A tyrosine sits on a β-strand of the target, a DUF3168 domain-containing protein from Desulfovibrio vulgaris, among small hydrophobic side chains and a scattering of acidic ones. These strands and their adjoining loops form the site for an 89-residue helical minibinder.

Target sequence: MNTFDIMDTWAQALVIDAELGALCTTAFGAPLKVFVGLDVAHEPEKKDAPYVCLQPAGDERGPEAEEHRWGIIIYFGVHVQAKPDKTANIVTEPAIVAMERQFAPAVMRVLAGTTCPPVVGEGTTHPAKGGYAERDMVVTVREPNVIGIGSDGWQ

Starting binder: SEEEIEAVHDKIERILREAGGDADKFLEFAEDNGLYDEAAEIAGADEEDKEEFIEDVKIILERHKGDDIEDILRSFRRLLRDFYYRLRR

Backbone model:
Amino acid sequence: MNTFDIMDTWAQALVIDAELGALCTTAFGAPLKVFVGLDVAHEPEKKDAPYVCLQPAGDERGPEAEEHRWGIIIYFGVHVQAKPDKTANIVTEPAIVAMERQFAPAVMRVLAGTTCPPVVGEGTTHPAKGGYAERDMVVTVREPNVIGIGSDGWQ
Amino acid sequence: SEEEIEAVHDKIERILREAGGDADKFLEFAEDNGLYDEAAEIAGADEEDKEEFIEDVKIILERHKGDDIEDILRSFRRLLRDFYYRLRR
Repeated sequence: MNTFDIMDTWAQALVIDAELGALCTTAFGAPLKVFVGLDVAHEPEKKDAPYVCLQPAGDERGPEAEEHRWGIIIYFGVHVQAKPDKTANIVTEPAIVAMERQFAPAVMRVLAGTTCPPVVGEGTTHPAKGGYAERDMVVTVREPNVIGIGSDGWQ
Repeated sequence: SEEEIEAVHDKIERILREAGGDADKFLEFAEDNGLYDEAAEIAGADEEDKEEFIEDVKIILERHKGDDIEDILRSFRRLLRDFYYRLRR
């Protein structure tokens, strides 16, 4: 197993998940777009939202010799047309809310259900502009038990 | 570390805002302020990796010619994170 096997598994899981697909259509008016690998010449942009981009981040050896950790950067993007909600004395930016309460959690739920679930790392959701919000995070995947892999259906 | 990445990105932002989003000015100011050496230092990059980073910066600037500074900053954040995590092993 290598980083691209993990990212292929994740990309397939993301594109077939009915609940995530319905969220993208309902909240963002477009199907999810998944990028495998970051191309600086053709990066995901506002017009590609809602998107997930998966980029290899290198590998790390665990504290034990037989464990390997695969690093992946996840880039999230969403775009909403709604204007800030001004209810009473609270002003809510809708793209940030959609990212934090709906899109990113839904994506992470799908990844967690795969045969190679990530260990959630630190992430940053950047300020929105024009209803476009972005998030990035670095996650790790531990090398699964090779003997057990064939029974999970991820091959 | 995330702190090192953020510090370099803050420097990129300062330089880009001083350049007014202009590509030629950014490239001049980045060289004058040692940006590429600092990015290479935190990633543990050699000269070949640093040259590749500089070329990617030029690609991003050309792609975003005339775009808002925020779009350019988004691309630079992604590039810097890729540069750092790809080389840190």

All structures and binding effects described here are computed predictions, not measurements.

The tyrosine is target Y75. In the starting model, binder helix 5 lies across the strands with R78 against it, while helix 4 meets the target loop running from V40 to E45. Each round makes one or more substitutions in the incumbent, the best binder so far.

## Round 1

I59→G + E70→H + L79→F scores below the starting design. Beforehand, binder I59 rests on target V40 and A41, E70 lies against target K129, and L79 grazes V40. The variant cannot be placed reliably. Glycine may cost both packing and helix stability, but its share is not isolated.

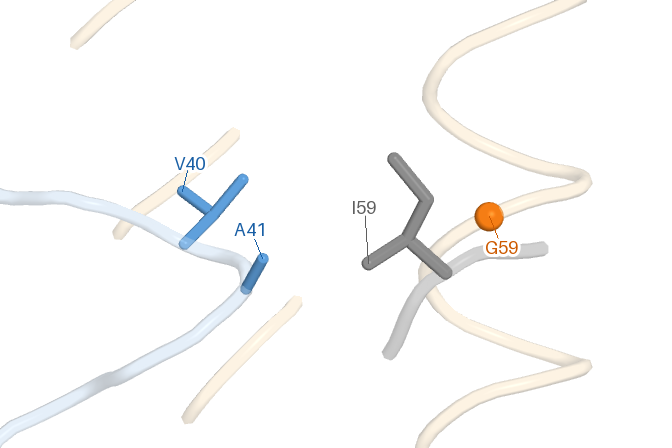
I59→G beside target V40 and A41, with the old side chain in gray, the new one in orange and target residues in blue. The close-ups each come from a single predicted structure, whose polar contacts are dashed; only those that persist from model to model count as bonds in the text.

## Round 2

With D56→V, predicted affinity falls. Binder D56, in helix 4, sits against target V40. Valine might seem a natural partner there, but the model finds no dependable binding arrangement, and the original contact does not explain the loss.

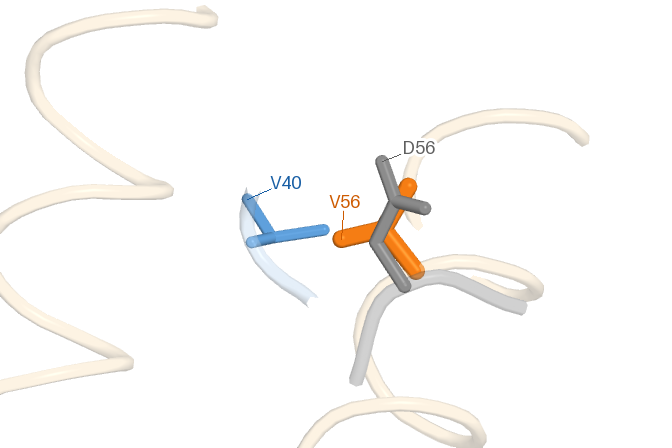
D56→V next to target V40.

## Round 3

Y85→I is predicted to impair binding. At the end of helix 5, binder Y85 covers target A57, I73 and V138. The variant's placement is uncertain; a flat ring may suit this hydrophobic patch better than a branched side chain.

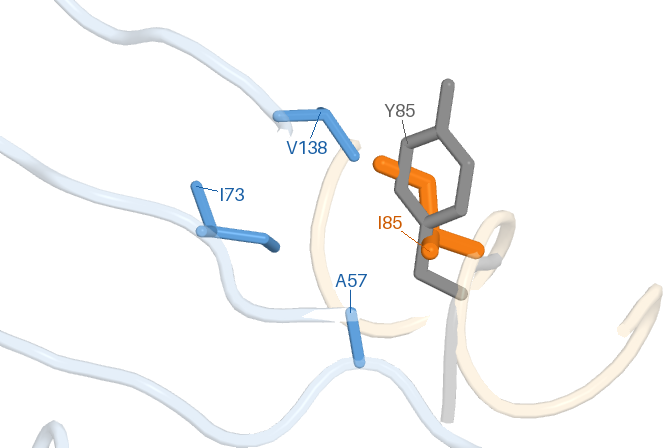
Y85→I with target A57, I73 and V138.

## Round 4

R63→F gives a predicted loss. Binder R63 forms salt bridges with target E43 and E45 and hydrogen-bonds to the V40 backbone. No trustworthy complex emerges for the variant, but phenylalanine can make neither kind of interaction, a likely handicap beside this acidic loop.

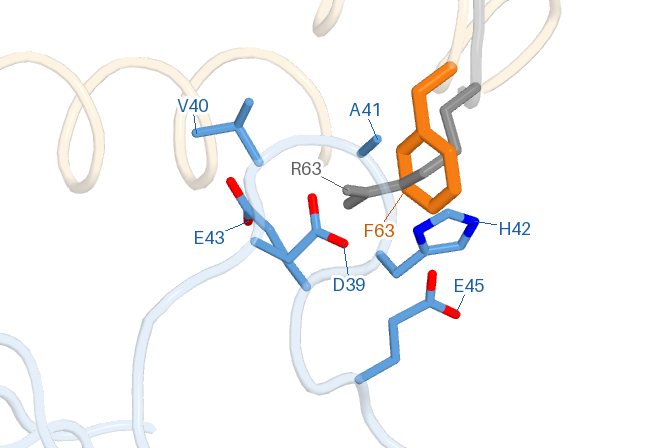
R63→F by the target loop containing V40, A41, E43 and E45.

## Round 5

The variant R77→P + L79→A + D82→S is predicted to bind worse. In the incumbent, R77 leans on target H126, L79 skims target V40, and D82 hydrogen-bonds to target Q55. The new contacts are unresolved. Proline could disrupt helix 5, though the effects cannot be separated here. The starting design remains the incumbent.

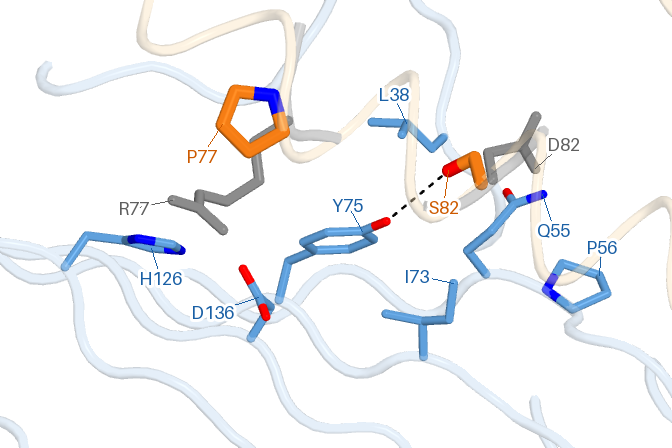
D82→S and R77→P amid target residues including Q55, Y75 and H126.

## Round 6

With R81→I, predicted affinity rises. Binder R81, in helix 5, forms a salt bridge with target D136. Isoleucine gives that up but still touches D136 and adds packing against target I73, while binder Y85 gains a backbone hydrogen bond to target G58. Covering hydrophobic surface appears to be worth more here than the charge pair. R81→I is carried forward.

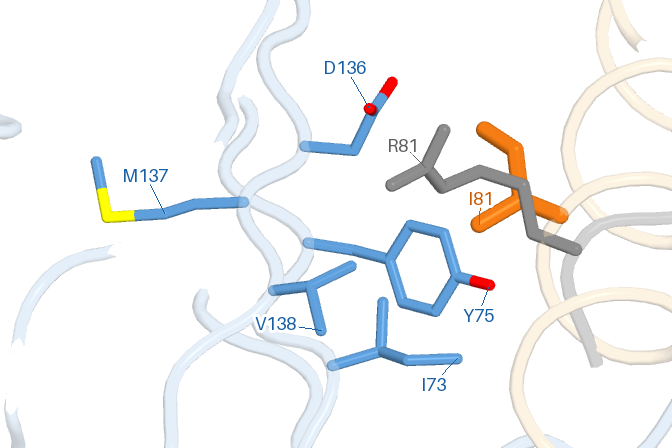
R81→I with target I73, Y75, D136 and V138.

## Round 7

D56→E + R78→Q + Y85→W scores far below the incumbent. Before the change, binder D56 touches target V40, R78 bridges target E43 and E134, and Y85 lies on target I73 and V138. The variant has no reliable docked structure. Lost charge pairing and the bulk of tryptophan are both possible causes.

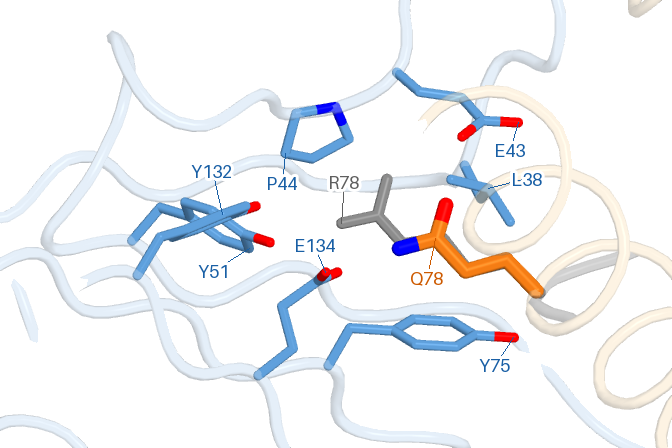
R78→Q, with the variant laid onto the earlier design's pose, near target E43, Y75 and E134.

## Round 8

Y85→H leaves predicted affinity about level. Histidine keeps the packing on target I73 and V138 and the backbone bond to G58, losing tyrosine's hydrogen bond to target E122. A smaller ring seems sufficient, and that bond dispensable. The incumbent keeps Y85.

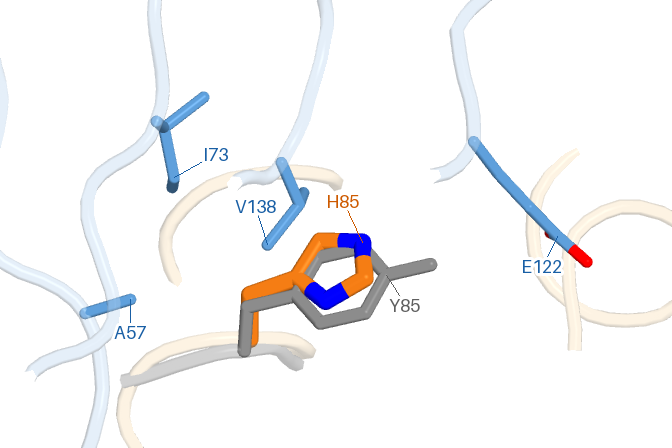
Y85→H with target A57, I73, E122 and V138.

## Round 9

Predicted affinity falls with E2→R + I60→W + R63→L. In the incumbent, E2 hydrogen-bonds to target T124 near E122, I60 contacts target V40, and R63 pairs with target E43 and E45. The variant's contacts cannot be assigned. Removing the charge of R63 echoes round 4, but the other substitutions may contribute.

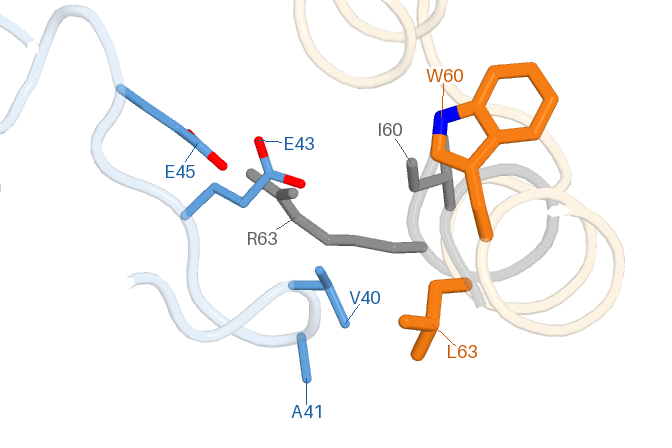
R63→L and I60→W beside target V40, A41, E43 and E45.

## Round 10

E2→Q + D82→S brings a large predicted gain. In helix 1, binder E2 holds a negative charge near target E122; neutral glutamine packs against that glutamate and keeps the hydrogen bond to target T124. In helix 5, serine retains the bond to target Q55 and adds one from its backbone to target Y75. Elsewhere, binder R78 picks up target L38, and binder D68 loses its salt bridge to target K129.

Shedding negative charge near an acidic surface plausibly helps, though neither substitution can be credited alone. Both enter the incumbent.

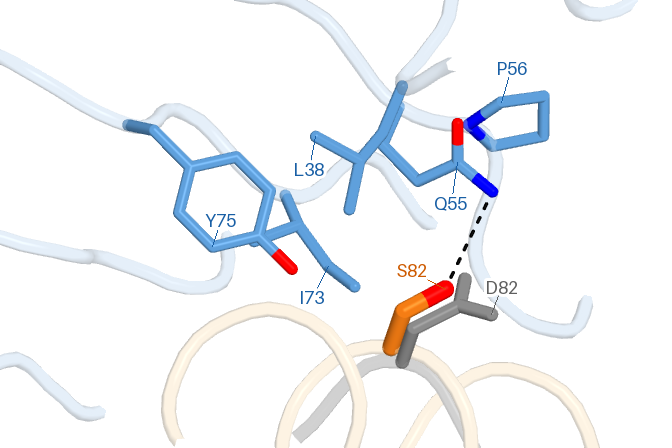
D82→S with target L38, Q55, P56, I73 and Y75.

## Round 11

E70→D + Y85→H + L87→K is predicted to improve binding. Binder D70 stays against target K129 and forms a salt bridge that E70 lacks. H85 preserves the ring packing on target I73 and V138. In the binder's terminal loop, K87 only brushes target G58, while R88 now rests against it.

Since Y85→H alone is neutral in round 8, the new salt bridge is an attractive but unproven explanation. All three substitutions are kept.

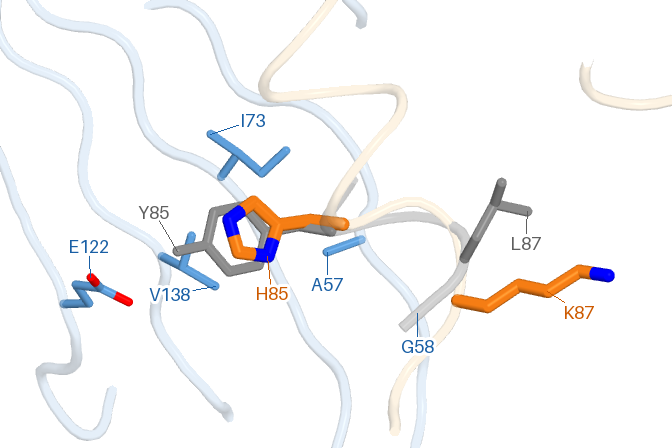
Y85→H and L87→K near target G58, I73, E122 and V138.

## Round 12

R74→E + H85→I + R88→N produces a large predicted loss. Binder R74 pairs with target E134 and bonds to the Y132 backbone, H85 covers target I73 and V138, and R88 lies along target G58 to E60. The model cannot seat the variant with confidence. Glutamate would be expected to repel E134, and isoleucine at 85 is already unfavorable in round 3, so the damage may be shared.

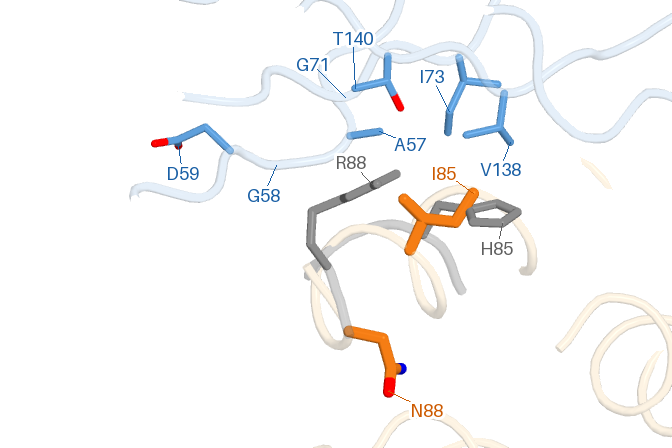
H85→I and R88→N near target G58, D59, I73 and V138.

## Round 13

R63→N + K87→S scores below the incumbent. Asparagine hydrogen-bonds to the target backbone at V40 and A41 but loses the salt bridges to E43 and E45. Serine gives up only a faint contact with target G58. Binder R74 also loses its bond to target Y132, and I81 its packing on target Y75. Together with round 4, this suggests that position 63 needs arginine's charge or reach.

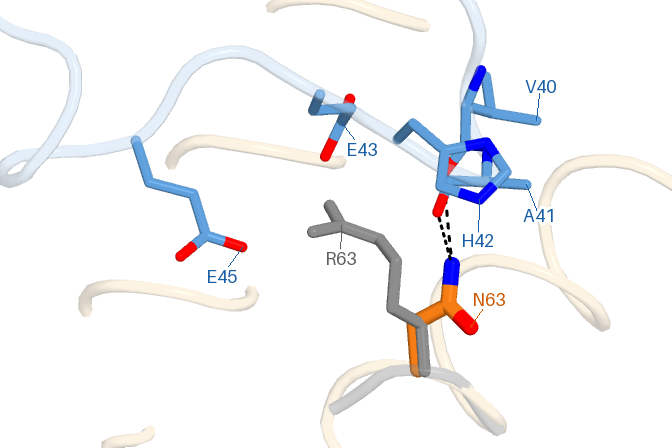
R63→N with target V40, A41, E43 and E45.

## Round 14

The R89→I variant is predicted to bind better. As arginine, the binder's C-terminal residue hardly reaches target E60. Isoleucine settles against target D59, E60, R69, G71 and T140, and binder R88 trades its packing on target G58 for a backbone hydrogen bond. A compact hydrophobic side chain appears to fasten the tail to the strands, using the nonpolar parts of charged and polar neighbors. R89→I joins the incumbent.

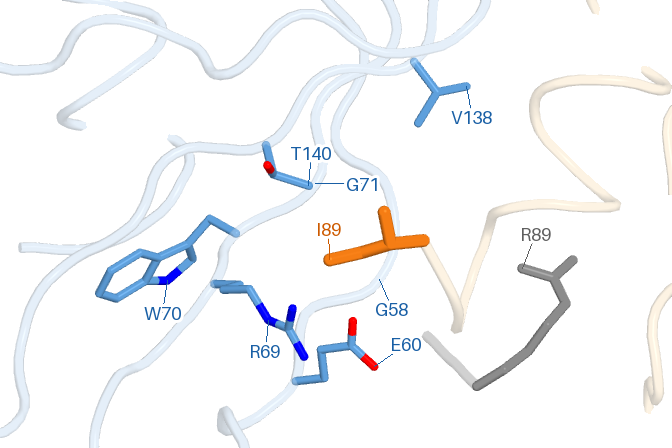
R89→I, with the old binder laid onto the new pose, near target E60, R69, G71 and T140.

## Round 15

Predicted affinity falls sharply with R86→P. Binder R86 has only glancing contact with target A57 and G58. With proline, a backbone bond to G58 moves from binder H85 to P86, and binder I89 loses contact with target E60 and R69. Proline's restricted backbone probably reshapes the tail.

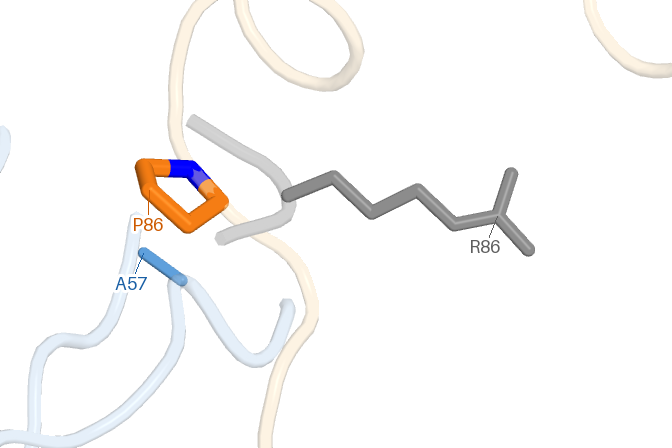
R86→P next to target A57.

## Round 16

D56→Y + R78→I + K87→V is predicted to impair binding. Binder positions 56 and 87 keep their contacts. I78 still touches target L38 and Y75 but lacks arginine's salt bridges to E43 and E134 and its hydrogen bonds to P44 and Y132. Binder R74 shifts toward target E43, P44 and Y51, leaving Y132. The lost arginine network is the likeliest cause, though it is not isolated.

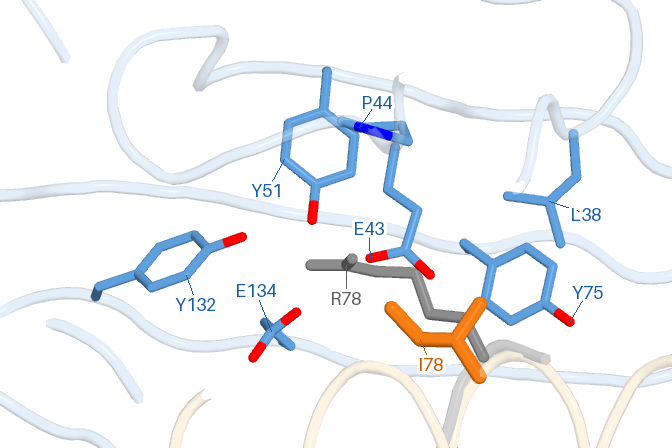
R78→I with target L38, E43, Y75, Y132 and E134.

## Round 17

R78→Q on its own gives a predicted loss. Glutamine holds on to target Y75 but loses the salt bridges and the L38 contact. Binder R74 again turns to target E43 and P44 at the expense of Y132. Neither neutral replacement reproduces the network of R78, which points to a need for a long, positive side chain.

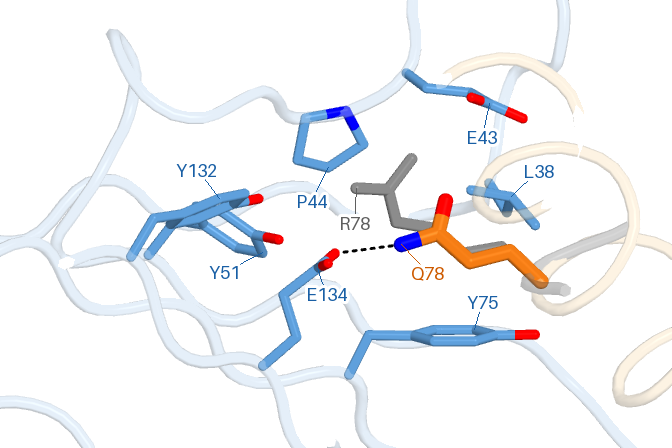
R78→Q with target L38, E43, P44, Y75 and E134.

## Round 18

S82→Y scores far below the incumbent. Serine's hydrogen bonds to target Q55 and Y75 give way to simple packing against Q55. Binder R74, I81 and I89 also lose contacts with target Y132, Y75 and G71, respectively. The large ring probably crowds this position and displaces helix 5.

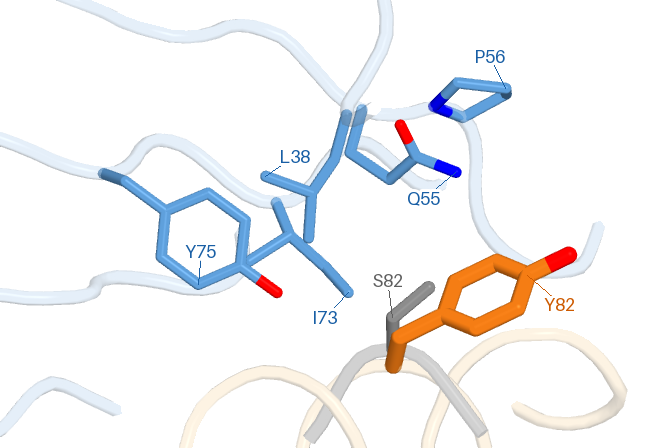
S82→Y with target L38, Q55, P56, I73 and Y75.

## The final design

The round 14 design is the best overall and is predicted to bind far better than the start. It carries E2→Q + E70→D + R81→I + D82→S + Y85→H + L87→K + R89→I, and its interface is modelled with confidence.

Final binder: SQEEIEAVHDKIERILREAGGDADKFLEFAEDNGLYDEAAEIAGADEEDKEEFIEDVKIILERHKGDDIDDILRSFRRLLISFYHRKRI

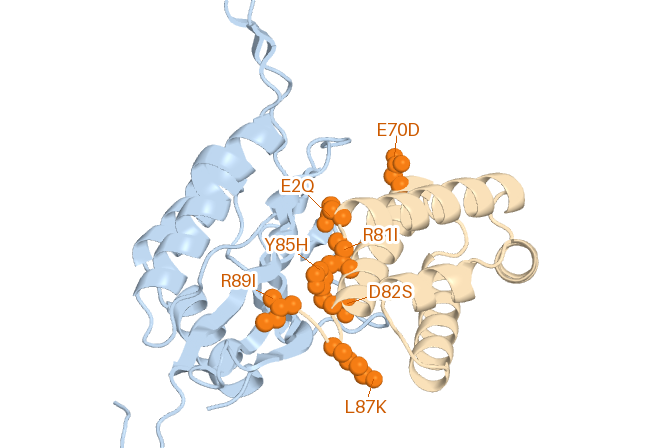
The whole final complex, with the target in pale blue, the binder in pale orange and side chains that differ from the start as orange spheres.

## What this target wants

The predictions favor long, positive side chains facing the target's glutamates: binder R63 at E43 and E45, R78 between E43 and E134, and, on less direct evidence, R74 at E134. Binder D56, I59 and I60 surround target V40, and none of the variants that alter them improves predicted binding.

Along the strands, the models prefer isoleucine at binder position 81, a tyrosine or histidine ring at 85 over target I73 and V138, and isoleucine at 89, with backbone hydrogen bonds tying the tail to target G58. They also favor a small polar serine at binder position 82, neutral glutamine at 2 and aspartate at 70, although each is supported only in combination.

The changes to avoid, according to the predictions, are removing the charge at binder positions 63 or 78, putting a bulky ring at 82, replacing the ring at 85 with isoleucine, and placing proline at 86, where even a residue with little contact of its own can unsettle its neighbors.